Student: The target is deoxyuridine 5'-triphosphate nucleotidohydrolase from Flavobacterium johnsoniae.

Target sequence: MKIQIINKSRHDLPNYETIASAGMDLRANIIEPITLKPLERTIVKTGLFIELPIGYEAQVRPRSGLAAKKGVTVLNSPGTVDADYRGEIGVILVNLSNEEFVIENGERIAQLIIAKHERAEWIEVEELSETSRGEGGFGSTGVK

Starting minibinder: DKELAEIIEFFEEAAENIIEYGEKNGNLEEFRQFAEALLNAVEYVKEDYAGDGDEEAEEEFENLLRYLRRLFKRFLRKHHQ

Computed backbone of the complex, before any changes:
């Protein structure tokens, strides 16, 4: 699909690395390197602005390699970009390791995934159909 | 695999950092944010690492997720959350 983008960064537009890729790498667009201490967070600007069609969102997800090898991930993953958002795409990075991580300009810090979503229209009922799972869902919510 | 084991160990160390932070700072909302961020990161790494049908790697990451969830739940129970 075609998505309008404004690139105010000094970097190339994001691209899919392979035909099977679900996401495109986002690069830091920063003036000075940012040192991210253990359990510190910061918003890293990308210099990118997009206009999504209605019915679509963009998700900001961590880069697996960065998470696995440096412990640096996206704090609010998946971070949602709504179709009416026109601000700069920012990445909330957090360092979950016990070592400092330096974010350099142009470093690939997250990935962007374009996803179609549905909008619900409720049909209010008094009963739901039965399933083998029923109310005993495992791994859903265990908070209470 | 040696690389897989190193990744698992690294995530376990990250979880210990989060626990230690929660103990020292007492900010349970921030603890939950860090814990959820770690669990999400492990899930994404599992999908990338094991997405080729590597069942052994997938099992290792699932075991890790189960362990981490138990560890974080134990912390929250201790602090009445």
């Amino acid at each position: 699909m075609k998505i309008q983008i404004i690139n105010k960064s000094r970097h190339d537009l994001p691209n899919y690395e392979t035909i099977a890729s679900a996401g495109m790498d986002l690069r830091a667009n920063i003036i000075e390197p940012i040192t991210l201490k253990p359990l510190e967070r910061t918003i890293v600007k990308t210099g990118l602005f997009i206009e999504l069609p209605i019915g679509y969102e963009a998700q900001v997800r961590p880069r697996s390699g960065l998470a696995a090898k440096k412990g640096v991930t996206v704090l609010n993953s998946p971070g949602t970009v709504d179709a009416d958002y026109r601000g700069e795409i920012g990445v909330i990075l957090v360092n979950l390791s016990n070592e400092e991580f330096v974010i350099e300009n142009g470093e690939r810090i997250a990935q962007l995934i374009i996803a179609k979503h549905e909008r619900a229209e409720w049909i209010e009922v008094e009963e739901l159909s039965e399933t083998s799972r029923g109310e005993g869902g495992f791994g859903s919510t265990g908070v209470k | 695999d040696k690389e897989l084991a190193e990744i698992i160990e690294f995530f376990e160390e990250a979880a210990e950092n989060i626990i230690e932070y929660g103990e020292k700072n007492g900010n349970l909302e921030e603890f939950r944010q860090f814990a959820e961020a770690l669990l999400n990161a492990v899930e994404y790494v599992k999908e990338d690492y094991a997405g080729d049908g590597d069942e052994e790697a997938e099992e290792e990451f699932e075991n890790l997720l189960r362990y981490l969830r138990r560890l974080f739940k134990r912390f929250l129970r201790k602090h009445h959350q």

All structures and outcomes here are model predictions, not experimental measurements.

The first candidate combines N17Y and L38A. The binder's N17 hydrogen-bonds to the backbone of target L96 and S97 and touches N98, while its L38 rests against L96. Is the pair a help, a hindrance, or neither?

Tutor: A predicted hindrance, so the starting design remains the reference. Y17 lies against target P38, L39, S97 and N98 without those hydrogen bonds, and A38 hardly reaches L96. Either loss could be responsible.

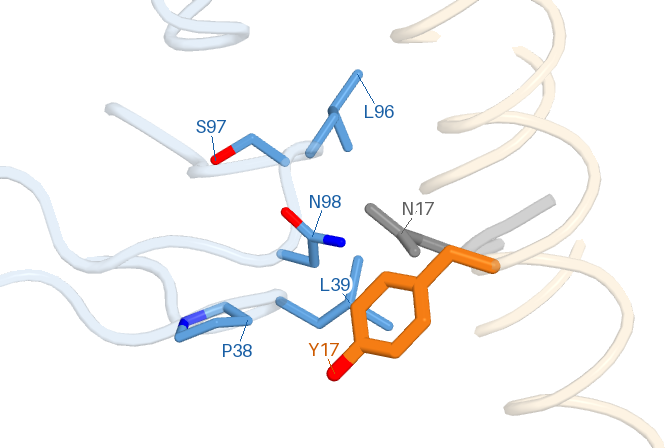
N17Y near target L39, L96, S97 and N98, with the old side chain gray, the new one orange and target residues blue. These views use one predicted model apiece and draw its polar contacts as dashes; only those that persist from model to model count as bonds in the text.

Student: Binder F34 sits against target L39, L75, V94 and L96, and binder D48 hydrogen-bonds to target S64. Do F34Y and D48Y together strengthen binding?

Tutor: No, predicted binding gets much weaker. Y34 keeps its neighbors and adds a hydrogen bond to the backbone of target L39, while Y48 touches S64 but loses the hydrogen bond. That loss is a plausible cause, though this candidate cannot separate the mutations.

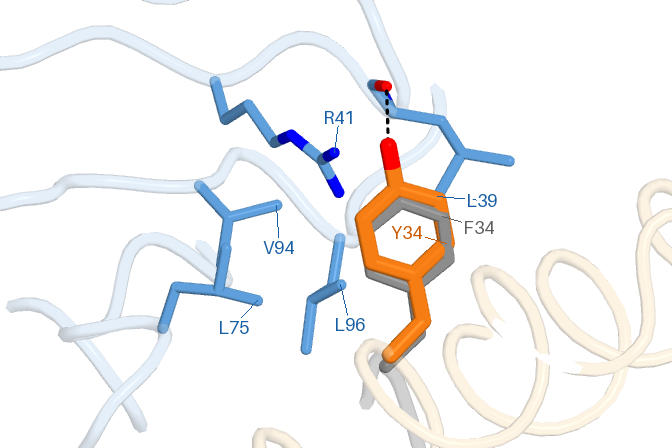
F34Y with target L39, R41, L75, V94 and L96.

Student: F10, in the binder's first helix, lies along target A68, K69, K70, G71 and S97. Is F10W an improvement over the reference?

Tutor: No, the model makes it a step backward. W10 only grazes target A68. The larger ring probably cannot settle there, and a new salt bridge from binder E3 to target K69 does not compensate.

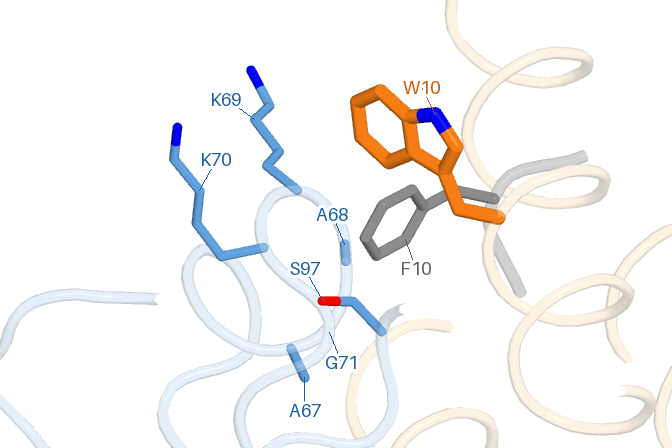
F10W beside target A68, K69, K70, G71 and S97.

Student: V45, in the binder's second helix, contacts target S64 and A68. Does V45T reduce the binder's hold?

Tutor: Yes, the computed hold is reduced. T45 just brushes S64 and leaves A68. Threonine is about valine's size but has a hydroxyl in place of a methyl, which suggests this spot prefers a nonpolar surface.

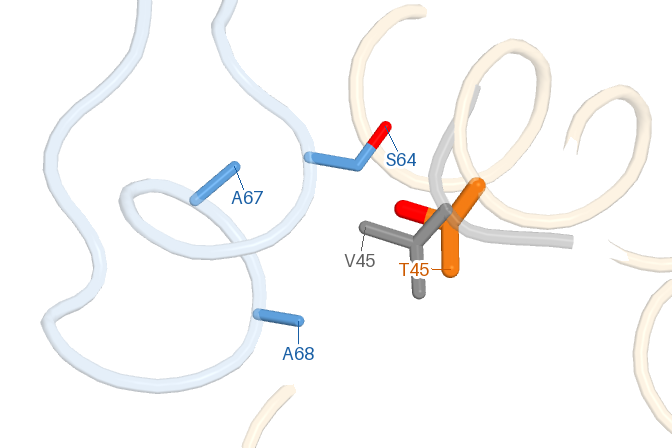
V45T beside target S64, A67 and A68.

Student: Binder E3 has no steady target contact, and binder A41 touches target T73. Could E3D with A41R cost some grip?

Tutor: Yes, the modelled grip loosens greatly. D3 makes no steady contact either. R41 of the binder still touches T73 and hydrogen-bonds to the backbone of target R63 and G65, but the pose shifts, and binder I7 and F10 lose target A68. I suspect arginine is too bulky here, although it is not tested alone.

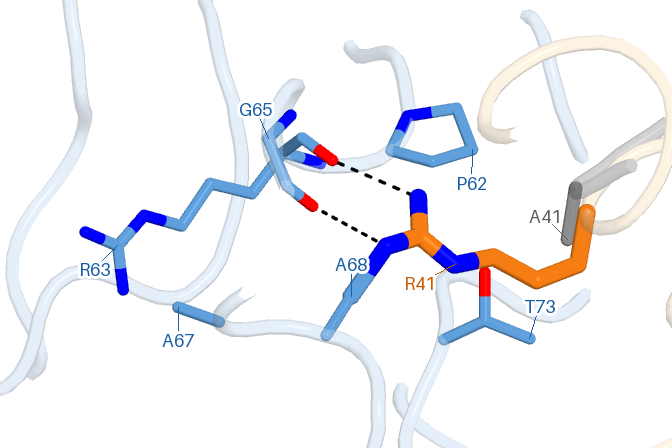
A41R among target R63, G65, A68 and T73.

Student: Binder L38 leans on target L96. Should I expect L38R to boost binding?

Tutor: No, expect a steep decline. R38 keeps touching L96 and hydrogen-bonds to its backbone, but binder A14 loses L96, and binder Q33 loses its hydrogen bond to target R41. A long, charged side chain probably disrupts this nonpolar cluster.

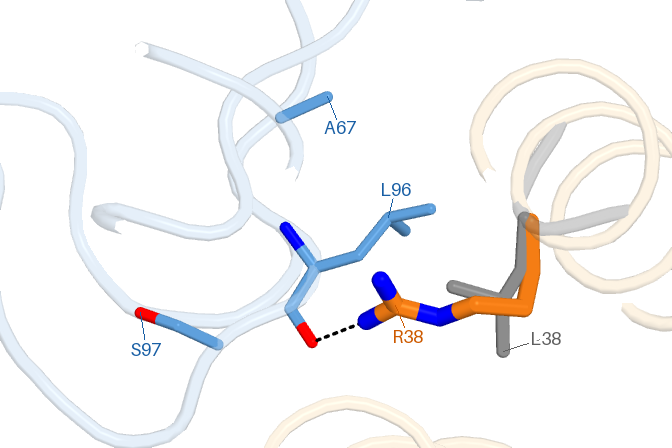
L38R near target A67, L96 and S97.

Student: What is your verdict on F34L with A41K? Binder F34 covers target L39, L75, V94 and L96, and binder A41 meets T73.

Tutor: A major hindrance, by prediction. L34 makes only faint contact with target L75 and V94. K41 still touches T73, but binder N17 loses its bond to the L96 backbone. Poorer coverage of the hydrophobic patch, crowding by lysine, or both could explain it.

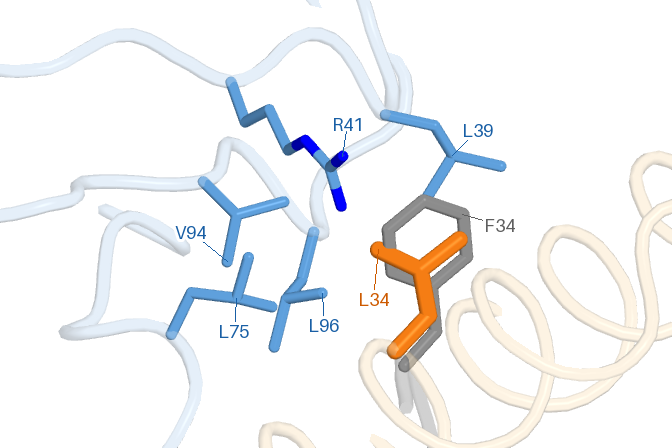
F34L with target L39, L75, V94 and L96.

Student: Binder N17 bonds to the backbone of target L96 and S97, and binder L38 touches L96. Does N17D with L38E strengthen binding?

Tutor: No, predicted binding is far weaker. The model finds no reliable pose, so I cannot describe new contacts. In general, aspartate lacks asparagine's hydrogen-bond donor and glutamate is costly to bury beside a leucine, so either might contribute.

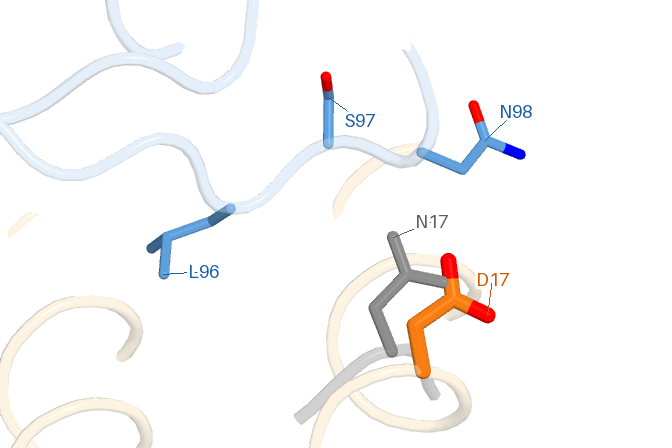
N17D with target L96, S97 and N98.

Student: L38F keeps the binder residue facing target L96 hydrophobic. Is it an improvement over the reference?

Tutor: No, it is a large predicted step backward. F38 still touches L96, but binder A14 loses that contact and binder N17 loses both backbone hydrogen bonds. Since arginine also fares badly, the position seems to need leucine's size and shape as well as its nonpolar character.

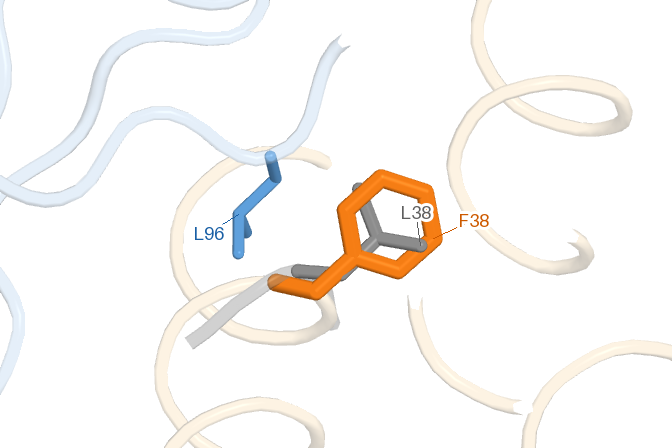
L38F beside target L96.

Student: Binder A14 also touches target L96. Does A14R reduce the hold?

Tutor: No, the computed hold is essentially unaffected, and the reference stays. R14 contacts target L96 and S97 and hydrogen-bonds to the L96 backbone. Meanwhile binder N17 loses its bond to S97 and binder F34 loses target L75, so gains and losses may cancel.

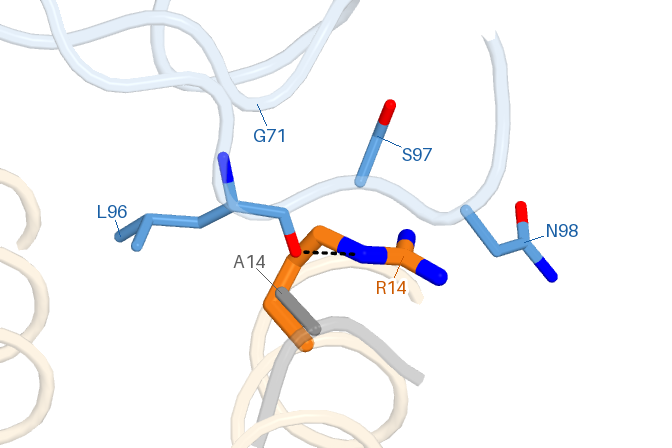
A14R near target G71, L96, S97 and N98.

Student: Binder E30 forms a salt bridge with target R41. Binder Y44 lies against target R61 and P62, and its backbone hydrogen-bonds to S64. Could E30M with Y44E cost some grip?

Tutor: No, the predicted grip tightens, and this candidate becomes the reference. M30 lies against target R41, while E44 keeps R61 and P62 and hydrogen-bonds to Q111. Binder N17 loses its bond to target S97, Q33 its bond to R41, and V45 its contact with A68. Glutamate may suit the positive charge of R61, and methionine the nonpolar stretch of R41, but neither mutation can take the credit alone.

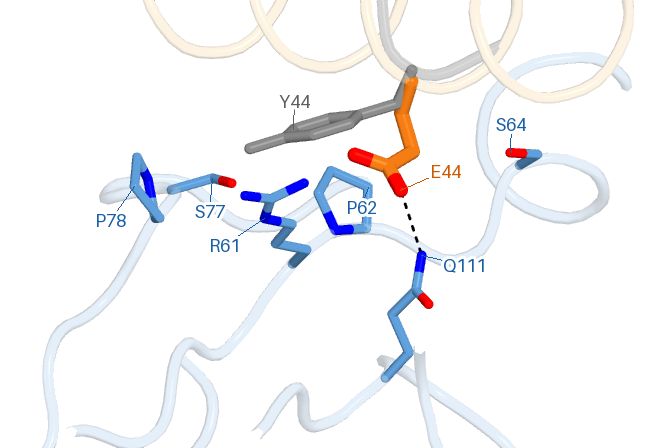
Y44E among target R61, P62, S64 and Q111.

Student: E60, in the binder's third helix, has no steady target contact. Should I expect E60S to boost binding over the new reference?

Tutor: No, expect no real change. S60 makes no steady contact either, probably because the position is away from the interface. The mutation is not kept.

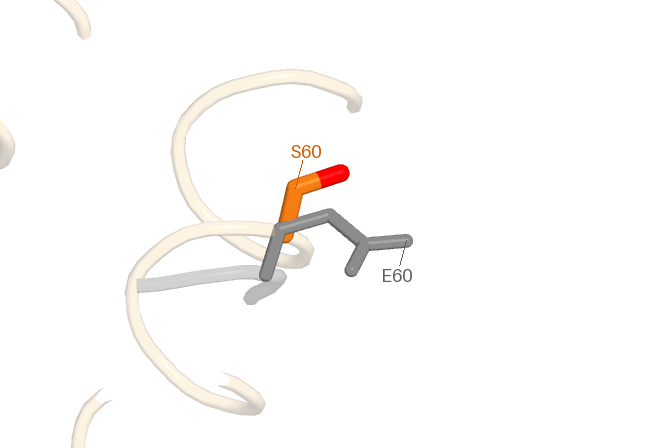
E60S, with no target residue close enough to be drawn.

Student: Is F34I a help, a hindrance, or neither, given that binder F34 spans target L39, L75, V94 and L96?

Tutor: A hindrance in the model. I34 barely reaches L39, L75 and L96, while binder I18 loses its contact with L96 and N17 its bond there. As with leucine, the smaller side chain seems unable to cover the patch an aromatic ring spans.

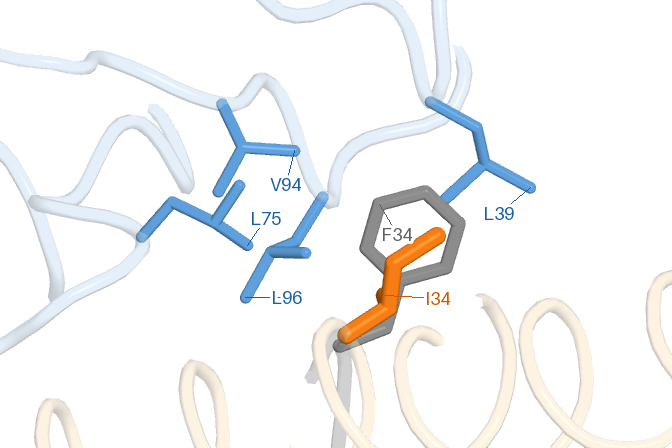
F34I with target L39, L75, V94 and L96.

Student: Binder Y21 touches target L39, part of the patch under binder F34. Does Y21W with F34Y strengthen binding?

Tutor: No, predicted binding stays about the same, so neither is kept. W21 still touches L39. Y34 contacts target L39, L75 and V94, though not L96, and hydrogen-bonds to R41 and the L39 backbone. Both positions remain aromatic, which may preserve most of the packing.

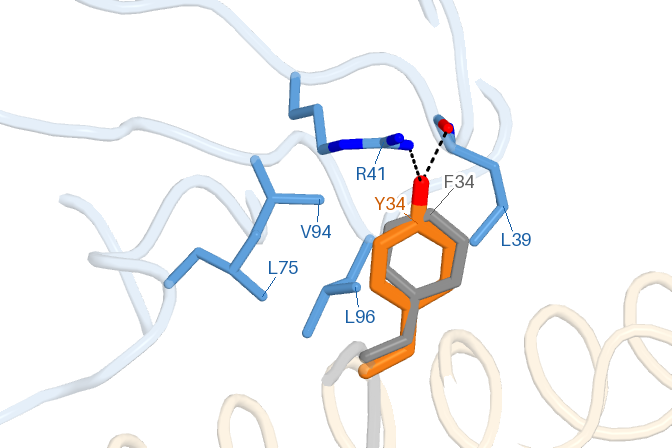
F34Y among target L39, R41, L75, V94 and L96.

Student: Is F10L an improvement over the reference? It replaces the binder ring lying along target A68 through G71 and S97.

Tutor: Yes, a predicted improvement, and it becomes the reference. L10 itself touches only target K70, but binder N17 regains its bond to the S97 backbone and binder V45 regains A68. Given the tryptophan result, less bulk here may let the rest of the binder sit better.

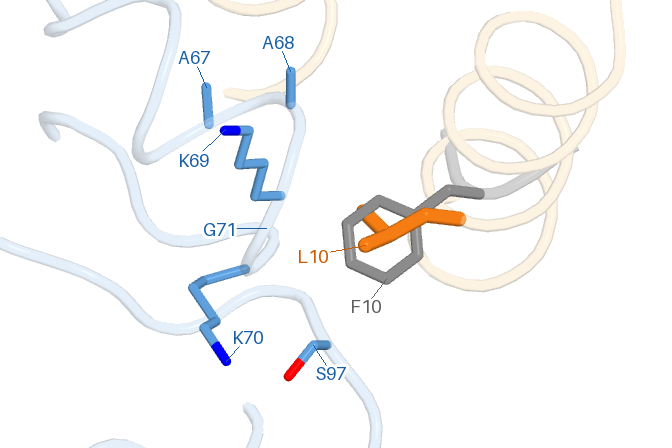
F10L beside target A68, K69, K70, G71 and S97.

Student: Binder A14 meets target L96, and binder Y21 meets target L39. Does A14L with Y21W reduce the hold?

Tutor: No, the modelled hold is about the same, and the reference stands. L14 reaches target G71, L96 and S97, W21 keeps L39, and the backbone of binder E44 bonds to target S64. However, the L10 contact with target K70 disappears, along with those that F10L restored. As with A14R, added contact seems to be offset elsewhere.

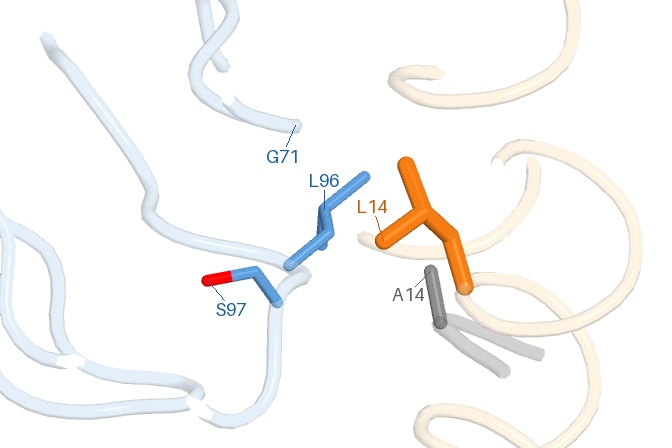
A14L near target G71, L96 and S97.

Student: Could F34Y alone cost some grip, where binder F34 covers target L39, L75, V94 and L96?

Tutor: No, the predicted grip stays about as before, so phenylalanine remains. Y34 contacts target L75, V94 and L96 and hydrogen-bonds to R41 and the L39 backbone. Those bonds may only repay the cost of taking the hydroxyl out of water. This also points to D48Y as the trouble in the earlier pair, although the reference has changed since.

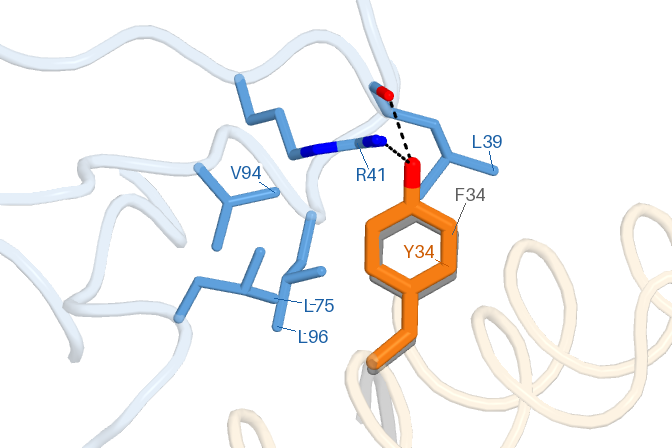
F34Y beside target L39, R41, L75, V94 and L96.

Student: Which design is best overall?

Tutor: The one carrying F10L, E30M and Y44E, which is predicted to bind far better than the start.

Final sequence: DKELAEIIELFEEAAENIIEYGEKNGNLEMFRQFAEALLNAVEEVKEDYAGDGDEEAEEEFENLLRYLRRLFKRFLRKHHQ

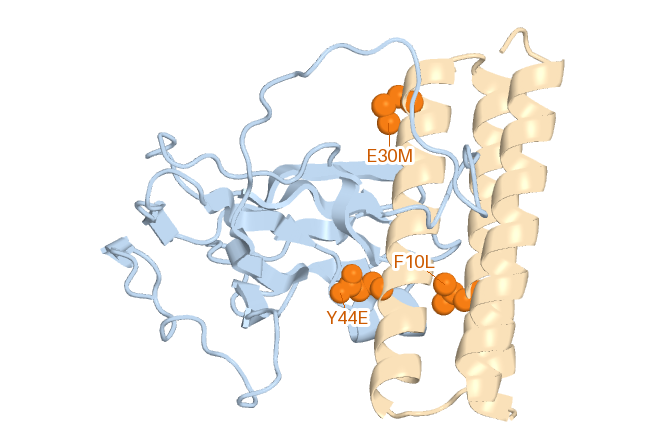
The final complex, with the target pale blue, the binder pale orange and the side chains that differ from the start as orange spheres.

Student: What does this target want from a binder?

Tutor: The predictions favor nonpolar coverage of target L39, L75, V94 and L96. That means an aromatic ring at binder position 34, phenylalanine or tyrosine, and leucine at 38, supported by A14, I18, Y21 and A37. Near target S64 and A68 they favor valine at binder position 45, and near K70, leucine at 10 over a large ring.

Around that packing, they favor binder N17 bonding to the backbone of target L96 and S97, and D48 bonding to S64. Binder M30 and E44 are favored as a pair, with M30 against target R41, and E44 bonding to Q111 and forming a salt bridge with R61 in the final model.

They argue against tryptophan at binder position 10, smaller aliphatic residues at 34, arginine or phenylalanine at 38, and threonine at 45. Long basic residues at 41 and replacements for N17 or D48 also look risky, though those appear only in paired mutations. Extra contacts at 14 or hydrogen bonds at 34 bring no predicted gain, so judge each side chain by how the whole interface sits around it.